The surface this binder covers, on a putative head tail adaptor from an unclassified Caudoviricetes virus, is a patch of strands, loops and a little helix, where arginines and lysines lie beside small residues such as alanine, glycine and proline.

Target sequence: MAKSVRTGEMRTAVEFYSVEHGINANGFPTETEKALFSGPVACKWVTAHGSEAMENMRLNLEQTATLTTRYTPKITVRSRCRRKDDPAGQEWEIVNLNDVEGRHKTLEIYVRRVVKA

The starting binder, a 70-residue minibinder that meets it with two helices: SSEREREKAELWEEIDRLDERIDVAVDKLYEVEHSPDANSPAGKKKKKELKAEIKKLEAERAEPFWKIFQ

Modelled complex:
């Protein structure tokens, strides 16, 4: 019996990217997004709910989610992501990564909503 | 439109077939990895073959998946 998430559960299209910081010719800060893959990555996406969601609200923390996908070294804690199915384009930052059992097969990605000023 | 919905349904059917094949290969890999012969020459060869098959099938899954979300 396999101990991994079934492939058919990975049905959420997620765009992963890095953010590069620079300064333009006028001396102003810039941010450039650079895609990490040629298209969206299939992930299982589970948004925090129930007691976890209530605890986040009590601690004044942003909403969280857990993603599961096939292992890739391209995704790091410096990466960000967006759901392809979200027209608002809500950005999520990566809080932690877990290479399940260290086997380079399944990657769990813990994300939190990014609040913009 | 109903034509776009039919296209998506056909793409999801293709993905379902690939997913079944991937999960079969993943289960086989798990069995080899947890067998007494996992580190024998035959076991190592089988693991390599299964890992290559999984990688190939996952690559084949990507294009129809992308088309659904275009």
């Amino acid at each position: 019996m396999a101990k991994s998430v079934r492939t058919g559960e990975m049905r959420t299209a997620v765009e992963f990217y890095s953010v590069e910081h620079g300064i333009n010719a006028n001396g102003f800060p810039t941010e450039t997004e650079k895609a990490l893959f040629s298209g969206p990555v299939a992930c299982k996406w589970v948004t925090a709910h129930g007691s976890e969601a209530m605890e986040n609200m009590r601690l004044n923390l942003e909403q969280t989610a857990t993603l599961t996908t096939r292992y890739t070294p391209k995704i790091t804690v410096r990466s960000r992501c967006r759901r392809k199915d979200d027209p608002a384009g809500q950005e999520w930052e990566i809080v932690n990564l877990n290479d399940v059992e260290g086997r380079h097969k399944t990657l769990e990605i813990y994300v939190r909503r990014v609040v913009k000023a | 439109s109903s034509e776009r919905e039919r296209e998506k349904a056909e793409l999801w059917e293709e993905i379902d077939r690939l997913d079944e094949r991937i999960d079969v290969a993943v289960d086989k890999l798990y069995e080899v990895e947890h067998s007494p012969d996992a580190n024998s020459p035959a076991g190592k060869k089988k693991k390599k073959e299964l890992k290559a098959e999984i990688k190939k099938l996952e690559a084949e899954r990507a294009e129809p998946f992308w088309k659904i979300f275009q």

Every structure and outcome here is computed, and none is measured. Each step mutates the incumbent, the best design so far.

Step 1. On the binder's first helix, Leu29 rests against target Lys105. On the second, Glu58 pairs with target Arg70, and Phe65 covers target Arg11, Ala13 and Ala42. Gain, loss or no change from L29Y+E58Y+F65M?

Result: A large predicted loss, with no reliable placement of the binder. Giving up a salt bridge and a flat aromatic face together may be the cause.

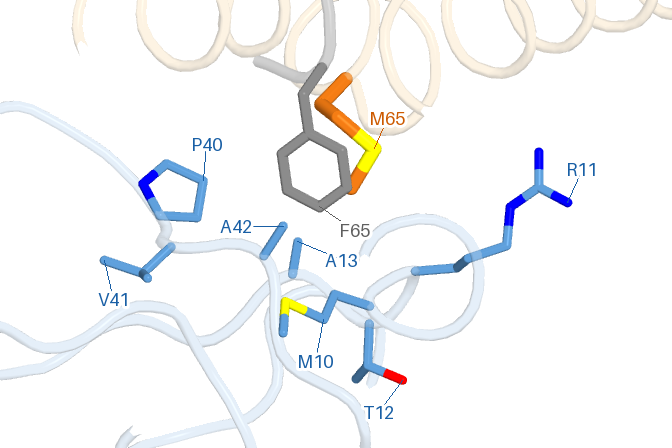
F65M beside target Arg11, Ala13 and Ala42, with the old side chain gray, the new one orange and target residues blue. The close-ups each come from a single predicted structure, whose polar contacts are dashed; the text counts only contacts that most of the models share.

Step 2. Along the first helix, Trp12 lies on target Arg11, Asp19 on target Thr7 and Gly8, and Ile22 on that same threonine. Can you tell me whether W12Q+D19N+I22S binds less or more avidly than the incumbent?

Result: Far less avidly, by prediction. No dependable complex emerges, so the loss of two hydrophobic side chains is only a plausible explanation.

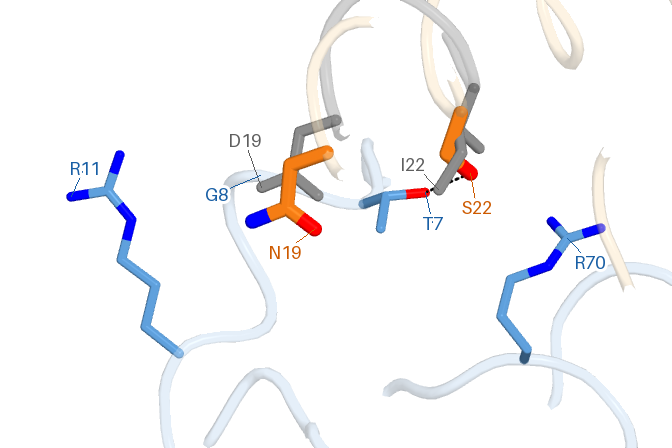
D19N+I22S near target Thr7, Gly8, Arg11 and Arg70.

Step 3. Binder Asp27 forms a salt bridge with target Arg6, as Glu33 does with target Arg103 and Lys105, while Phe69 leans on target Ala13 and Lys84. Suppose we introduce D27P+E33K+F69Q. What happens to binding?

Result: It is expected to weaken greatly, and the bound arrangement is uncertain. Proline, lacking the backbone hydrogen a helix needs, is a natural suspect.

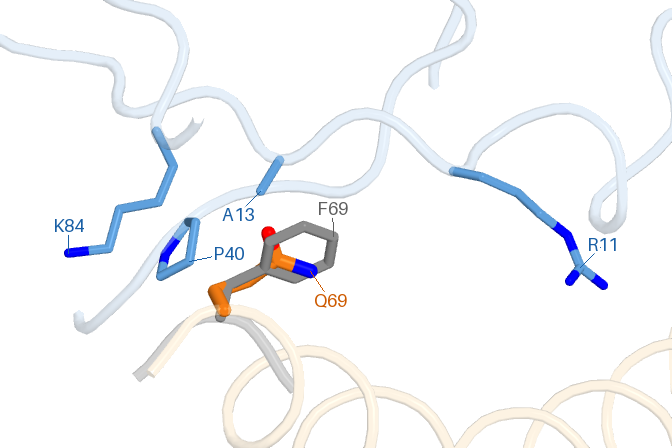
F69Q beside target Ala13 and Lys84.

Step 4. Binder Glu33 and Phe69 hold those same contacts, and Arg61, on the second helix, hydrogen-bonds to the target backbone at Thr7 and Met10. Gain, loss or no change from E33Q+R61M+F69L?

Result: A large computed loss, again without a trustworthy complex. Methionine cannot donate arginine's hydrogen bonds, nor can glutamine form salt bridges, and either could contribute.

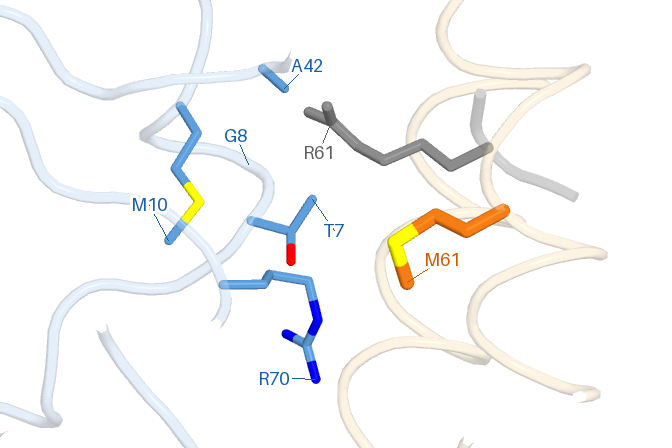
R61M near target Thr7 and Met10.

Step 5. Binder Asp19 sits against target Thr7 and Gly8, whereas Glu10 and Glu63, one on each helix, have no steady partner. Does E10R+D19G+E63R bind less or more avidly?

Result: More avidly, by prediction, and it becomes the incumbent. Neither arginine engages the target, and Gly19 only grazes target Thr7. Elsewhere, binder Ile22 moves from target Thr7 to Arg70, binder Val26 and Asp27 pick up target Lys105, and Glu33 lets go. Trimming position 19 may let the helix settle differently, though no mutation is tested alone.

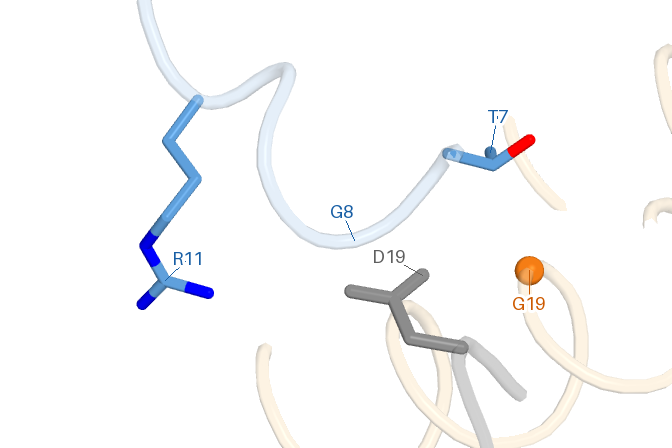
D19G beside target Thr7, Gly8 and Arg11.

Step 6. Binder Glu33 is now free, and Arg61 keeps its backbone bonds. Trp66, on the second helix, covers the target's Ser38, Gly39 and Pro40 loop and hydrogen-bonds to the proline's backbone. Suppose we make E33K+R61Y+W66Q. What happens?

Result: Modelled binding weakens sharply. Tyr61 lies on target Thr7 and Ala42 without the hydrogen bonds, and neither Lys33 nor Gln66 finds a lasting partner. Uncovering the loop probably accounts for part of the loss.

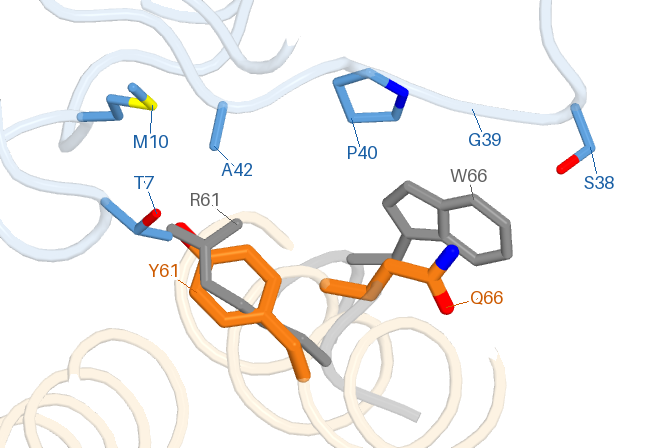
R61Y+W66Q with target Thr7, Ala42 and the loop from Ser38 to Pro40.

Step 7. Binder Glu58 pairs with target Arg70, Arg61 holds the target backbone, and Trp66 covers the loop. Gain, loss or no change from E58W+R61Y+W66Q?

Result: A predicted loss. Trp58 contacts target Thr7 and Arg70, Tyr61 meets target Thr7 and Ala42, and Gln66 stays on target Gly39 and Pro40. That remaining loop contact may help make this setback milder than the previous one.

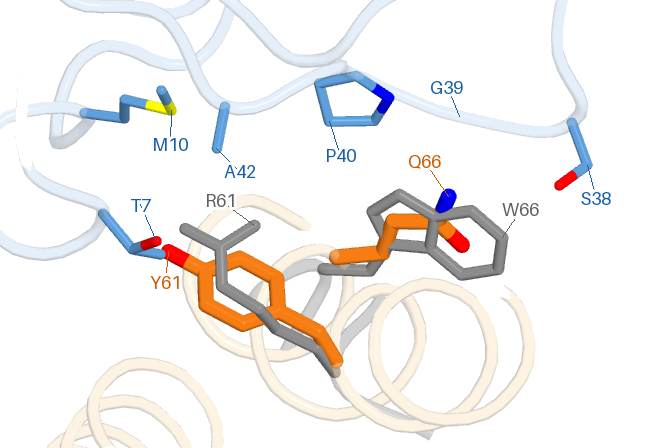
R61Y+W66Q near target Thr7, Gly39, Pro40 and Ala42.

Step 8. Binder Asp27 pairs with target Lys105, Arg61 bonds to target Thr7 and Met10, and Phe69 rests on target Ala13 and Lys84. Would you expect D27E+R61L+F69Y to bind less or more avidly?

Result: Less avidly, as computed. Glu27 reaches both target Arg103 and Lys105, and Tyr69 adds a hydrogen bond to the backbone of target Arg11. Leu61, however, hardly reaches target Thr7, which may outweigh those additions.

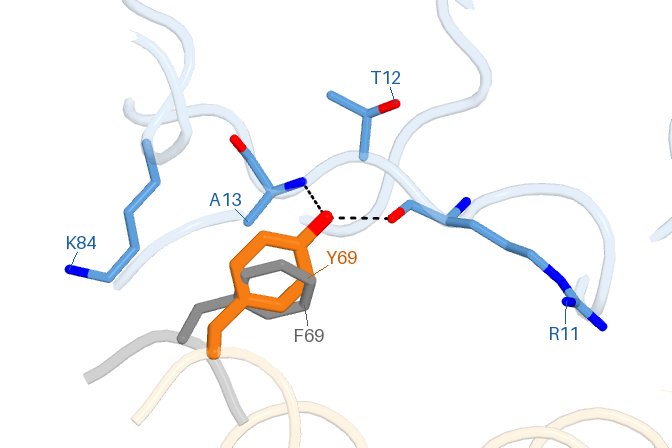
F69Y beside target Arg11, Ala13 and Lys84.

Step 9. Binder Trp12 lies on target Arg11, Ile54 on the second helix brushes target Arg70, and Phe69 meets target Ala13 and Lys84. Suppose we introduce W12D+I54D+F69D. What happens to binding?

Result: Little change is predicted, and the incumbent stays. The aspartates form salt bridges with target Arg11, Arg70 and Lys84 respectively, while Arg61 loses its backbone bonds. Charge pairing seems roughly to repay what is given up.

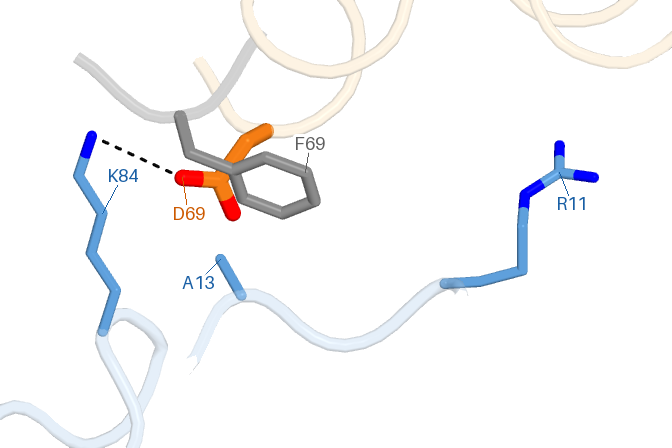
F69D beside target Arg11, Ala13 and Lys84.

Step 10. On the first helix, Val26 touches target Lys105 and Tyr30 target Arg103. Binder Phe65 covers target Arg11, Ala13, Val41 and Ala42. Gain, loss or no change from V26I+Y30L+F65W?

Result: A computed loss. Trp65 adds target Thr12 and a backbone bond to target Pro40, but Ile26 and Leu30 make only glancing contact, and Asp27 loses its salt bridge. The larger ring apparently cannot offset a poorer fit along the first helix.

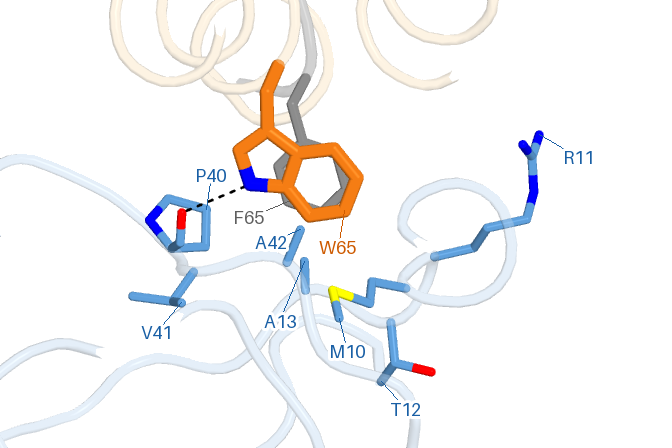
F65W among target Arg11, Thr12, Ala13, Pro40, Val41 and Ala42.

Step 11. Binder Ile22 rests on target Arg70 and Val26 on target Lys105, while Glu33 is unengaged. Does I22L+V26S+E33K bind less or more avidly?

Result: More avidly, by prediction, and these mutations are carried forward. Leu22 stays on target Arg70, Ser26 hydrogen-bonds to it, and binder Asp23 gains a salt bridge with it. Lys33 merely skims target Arg103, and Arg61 loses its bond to target Met10. The likely benefit is a snugger, more polar setting for target Arg70.

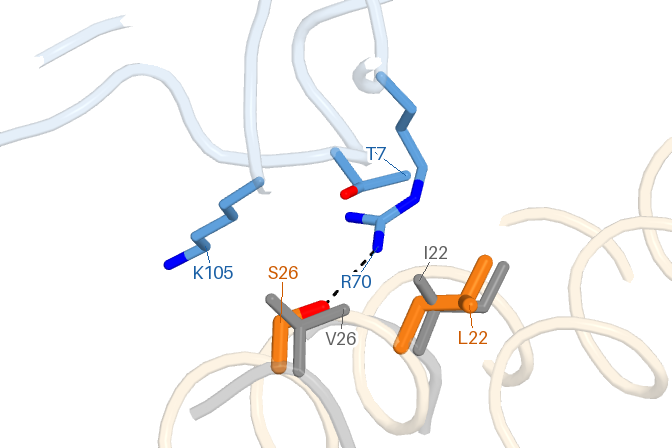
I22L+V26S with target Thr7, Arg70 and Lys105.

Step 12. Besides pairing with target Arg70, binder Asp23 hydrogen-bonds to the side chain and backbone of target Thr7. Trp66 covers the loop, and Phe69 target Ala13 and Lys84. Suppose we make D23A+W66Y+F69R. What happens?

Result: Predicted binding falls steeply, and the binder cannot be placed with confidence. Alanine can make none of aspartate's polar links, a likely cost, though the aromatic replacements may share the blame.

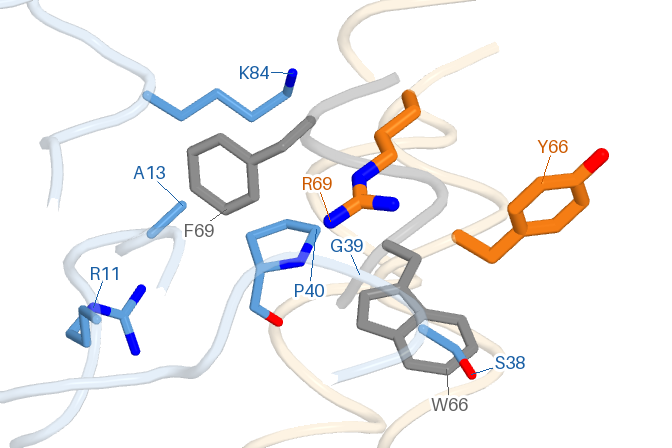
W66Y+F69R, laid onto the incumbent's pose, near target Ala13, Gly39, Pro40 and Lys84.

Step 13. Binder Glu13, on the first helix, has no steady contact, Arg61 now simply rests on target Thr7, and Trp66 holds the loop. Gain, loss or no change from E13V+R61Y+W66Q?

Result: A large predicted loss. Val13 stays unengaged, Tyr61 meets target Thr7 and Ala42, and Gln66 leaves the loop. The echo of step 6 points to the shared mutations at 61 and 66.

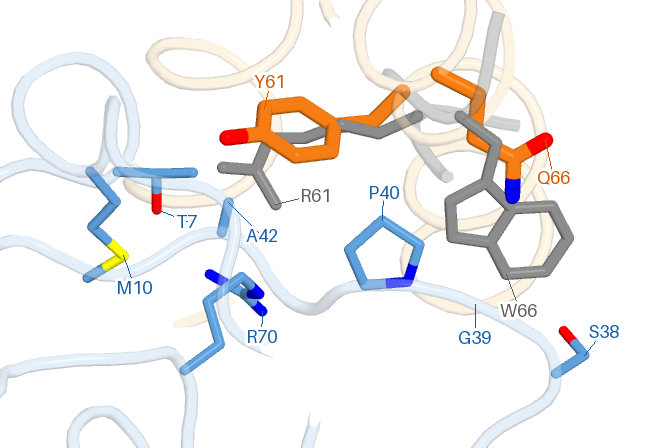
R61Y+W66Q near target Thr7, Ser38, Gly39, Pro40 and Ala42.

Step 14. Binder Ser2, at the start of the first helix, has no partner, Glu58 pairs with target Arg70, and Trp66 lies on the loop. Will S2T+E58Y+W66Q bind less or more avidly?

Result: Much less avidly, as modelled. Thr2 and Gln66 make no stable contact. Tyr58 touches target Arg70 without a salt bridge, and binder Leu22, Asp23 and Ser26 lose their links to it. Disturbing both this site and the loop seems costly even with Arg61 retained.

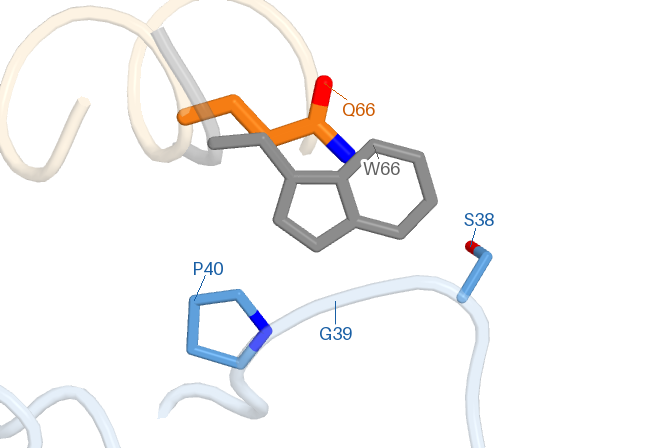
W66Q beside target Ser38, Gly39 and Pro40.

Step 15. Along the second helix, Glu58 pairs with target Arg70, Arg61 touches target Thr7, and Phe69 meets target Ala13 and Lys84. Suppose we introduce E58H+R61S+F69Q. What happens to binding?

Result: It is expected to weaken greatly. Gln69 keeps the ring's partners, but His58 touches target Arg70 without a salt bridge and Ser61 falls short of the surface. Binder Asp16 also loses its bridge to target Arg11, and Asp23 its hydrogen bonds to target Thr7, suggesting that the damage spreads across both helices.

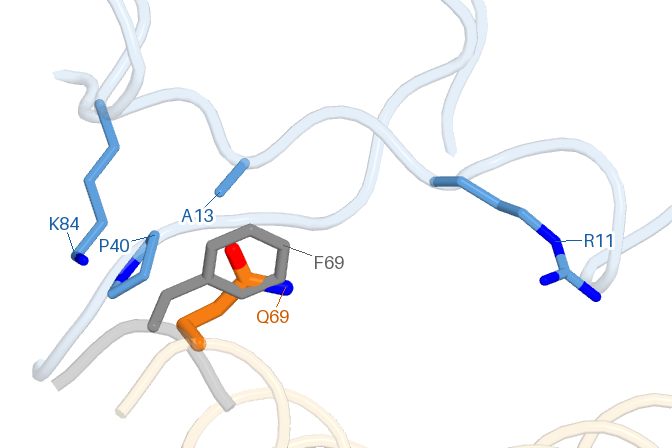
F69Q near target Arg11, Ala13, Pro40 and Lys84.

Step 16. Binder Asp16, on the first helix, pairs with target Arg11, Lys33 skims target Arg103, and Arg61 rests on target Thr7. Gain, loss or no change from D16M+K33I+R61K?

Result: Essentially no predicted change, so the incumbent stands. Met16 touches target Gly8, Ile33 is free, and Lys61 stays on target Thr7. Lysine, also long and positive, appears to stand in for arginine, and the salt bridge at 16 looks replaceable.

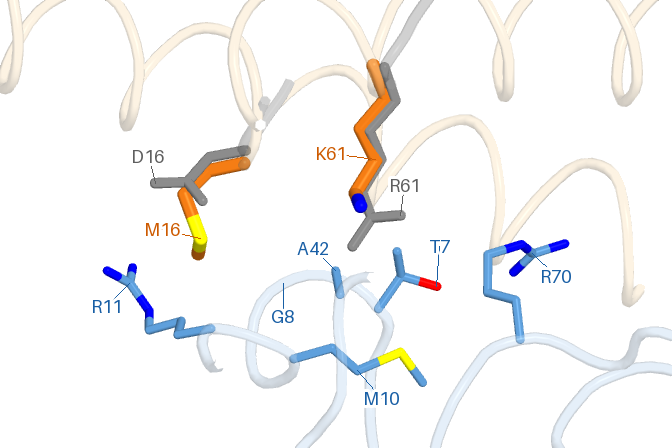
D16M+R61K with target Thr7, Gly8 and Arg11.

Step 17. On the first helix, Leu22 lies against target Arg70, Asp23 links target Thr7 and Arg70, and Glu31 has no steady partner. Does L22V+D23F+E31D bind less or more avidly?

Result: Far less avidly, by prediction. Val22 keeps its contact, and Asp31 brushes target Arg103. Phe23 spreads over target Thr7, Lys105 and Thr106, while Arg61 loses its hold on Thr7. A nonpolar ring probably cannot replace aspartate's hydrogen bonds and charge.

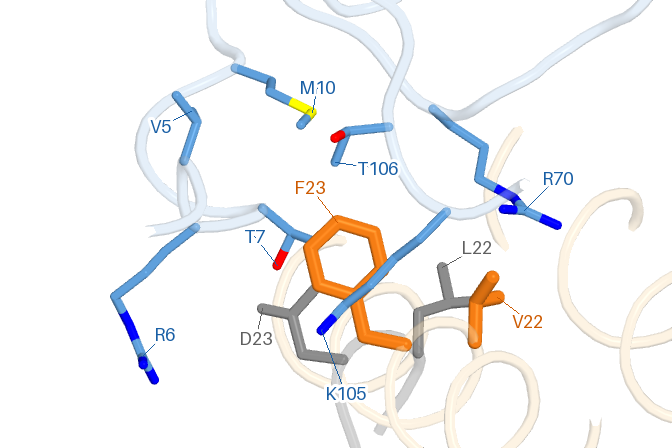
L22V+D23F among target Thr7, Arg70, Lys105 and Thr106.

Step 18. Binder Glu20, on the first helix, is unengaged, Glu58 pairs with target Arg70, and Arg61 touches target Thr7. Suppose we make E20R+E58Y+R61Y. What happens?

Result: Computed binding weakens. Arg20 finds no partner, Tyr58 meets target Arg70 without charge pairing, and Tyr61 lies on target Thr7 and Ala42. Keeping binder Trp66 may explain why the loss is smaller than in steps 13 and 14.

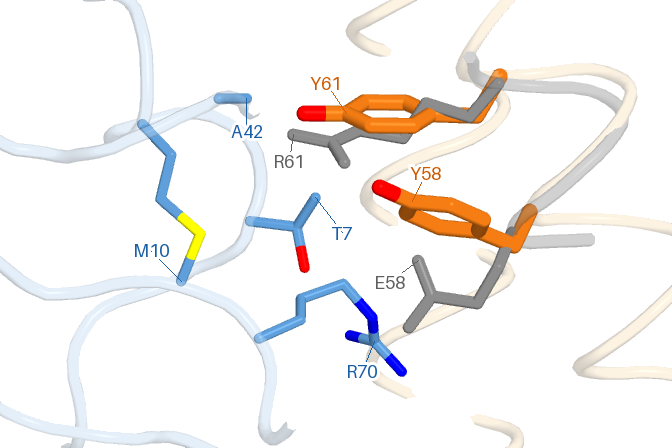
E58Y+R61Y near target Thr7, Ala42 and Arg70.

Step 19. Binder Asp27 touches target Met1 and pairs with target Lys105, Arg61 rests on target Thr7, and Phe65 spans target Arg11, Ala13 and Pro40 through Ala42. Gain, loss or no change from D27E+R61I+F65Q?

Result: A predicted loss. Glu27 bridges target Arg103 and Lys105, but Ile61 and Gln65 only graze target Thr7 and Ala42 respectively. Binder Trp66 also loses much of its grip on the loop, so the neighboring ring at 65 may help seat it.

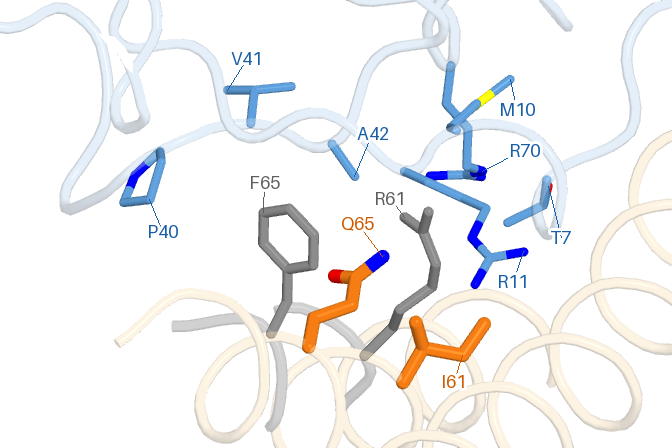
R61I+F65Q with target Thr7, Arg11, Pro40, Val41 and Ala42.

The best design overall comes from step 11 and carries E10R+D19G+E63R together with I22L+V26S+E33K. It has a confidently modelled interface and is predicted to bind better than the start.

Final sequence: SSEREREKARLWEEIDRLGERLDVASDKLYEVKHSPDANSPAGKKKKKELKAEIKKLEAERARPFWKIFQ

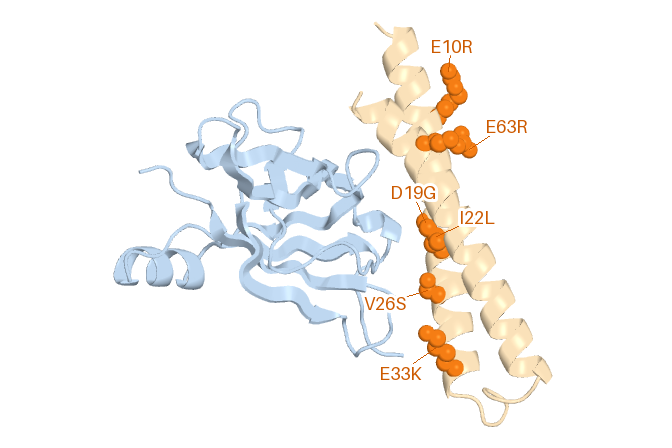
The whole final complex, with the target pale blue, the binder pale orange and side chains that differ from the start as orange spheres.

What, then, does this target want? Because mutations always come in groups, each position's role is an inference. The predictions favor surrounding target Arg70 with acids at binder positions 23 and 58, a leucine at 22 and a small hydroxyl side chain at 26, with Asp23 also bonding to target Thr7. Near that threonine they favor a long, positive arginine or lysine at binder position 61, and perhaps glycine at 19. They also favor aromatic cover from binder Phe65 over the target's strands and from Trp66 over its Ser38 to Pro40 loop.

Binder positions 12, 16, 33 and 69 look more negotiable, and aspartates at 12 and 69 can be tolerated where they find positive partners. The predictions disfavor nonpolar residues at 23, aromatics at 58, uncharged residues at 61, glutamine at 65 or 66, and probably proline within a helix. Added contacts elsewhere bring no predicted gain in these steps when the central ones are sacrificed.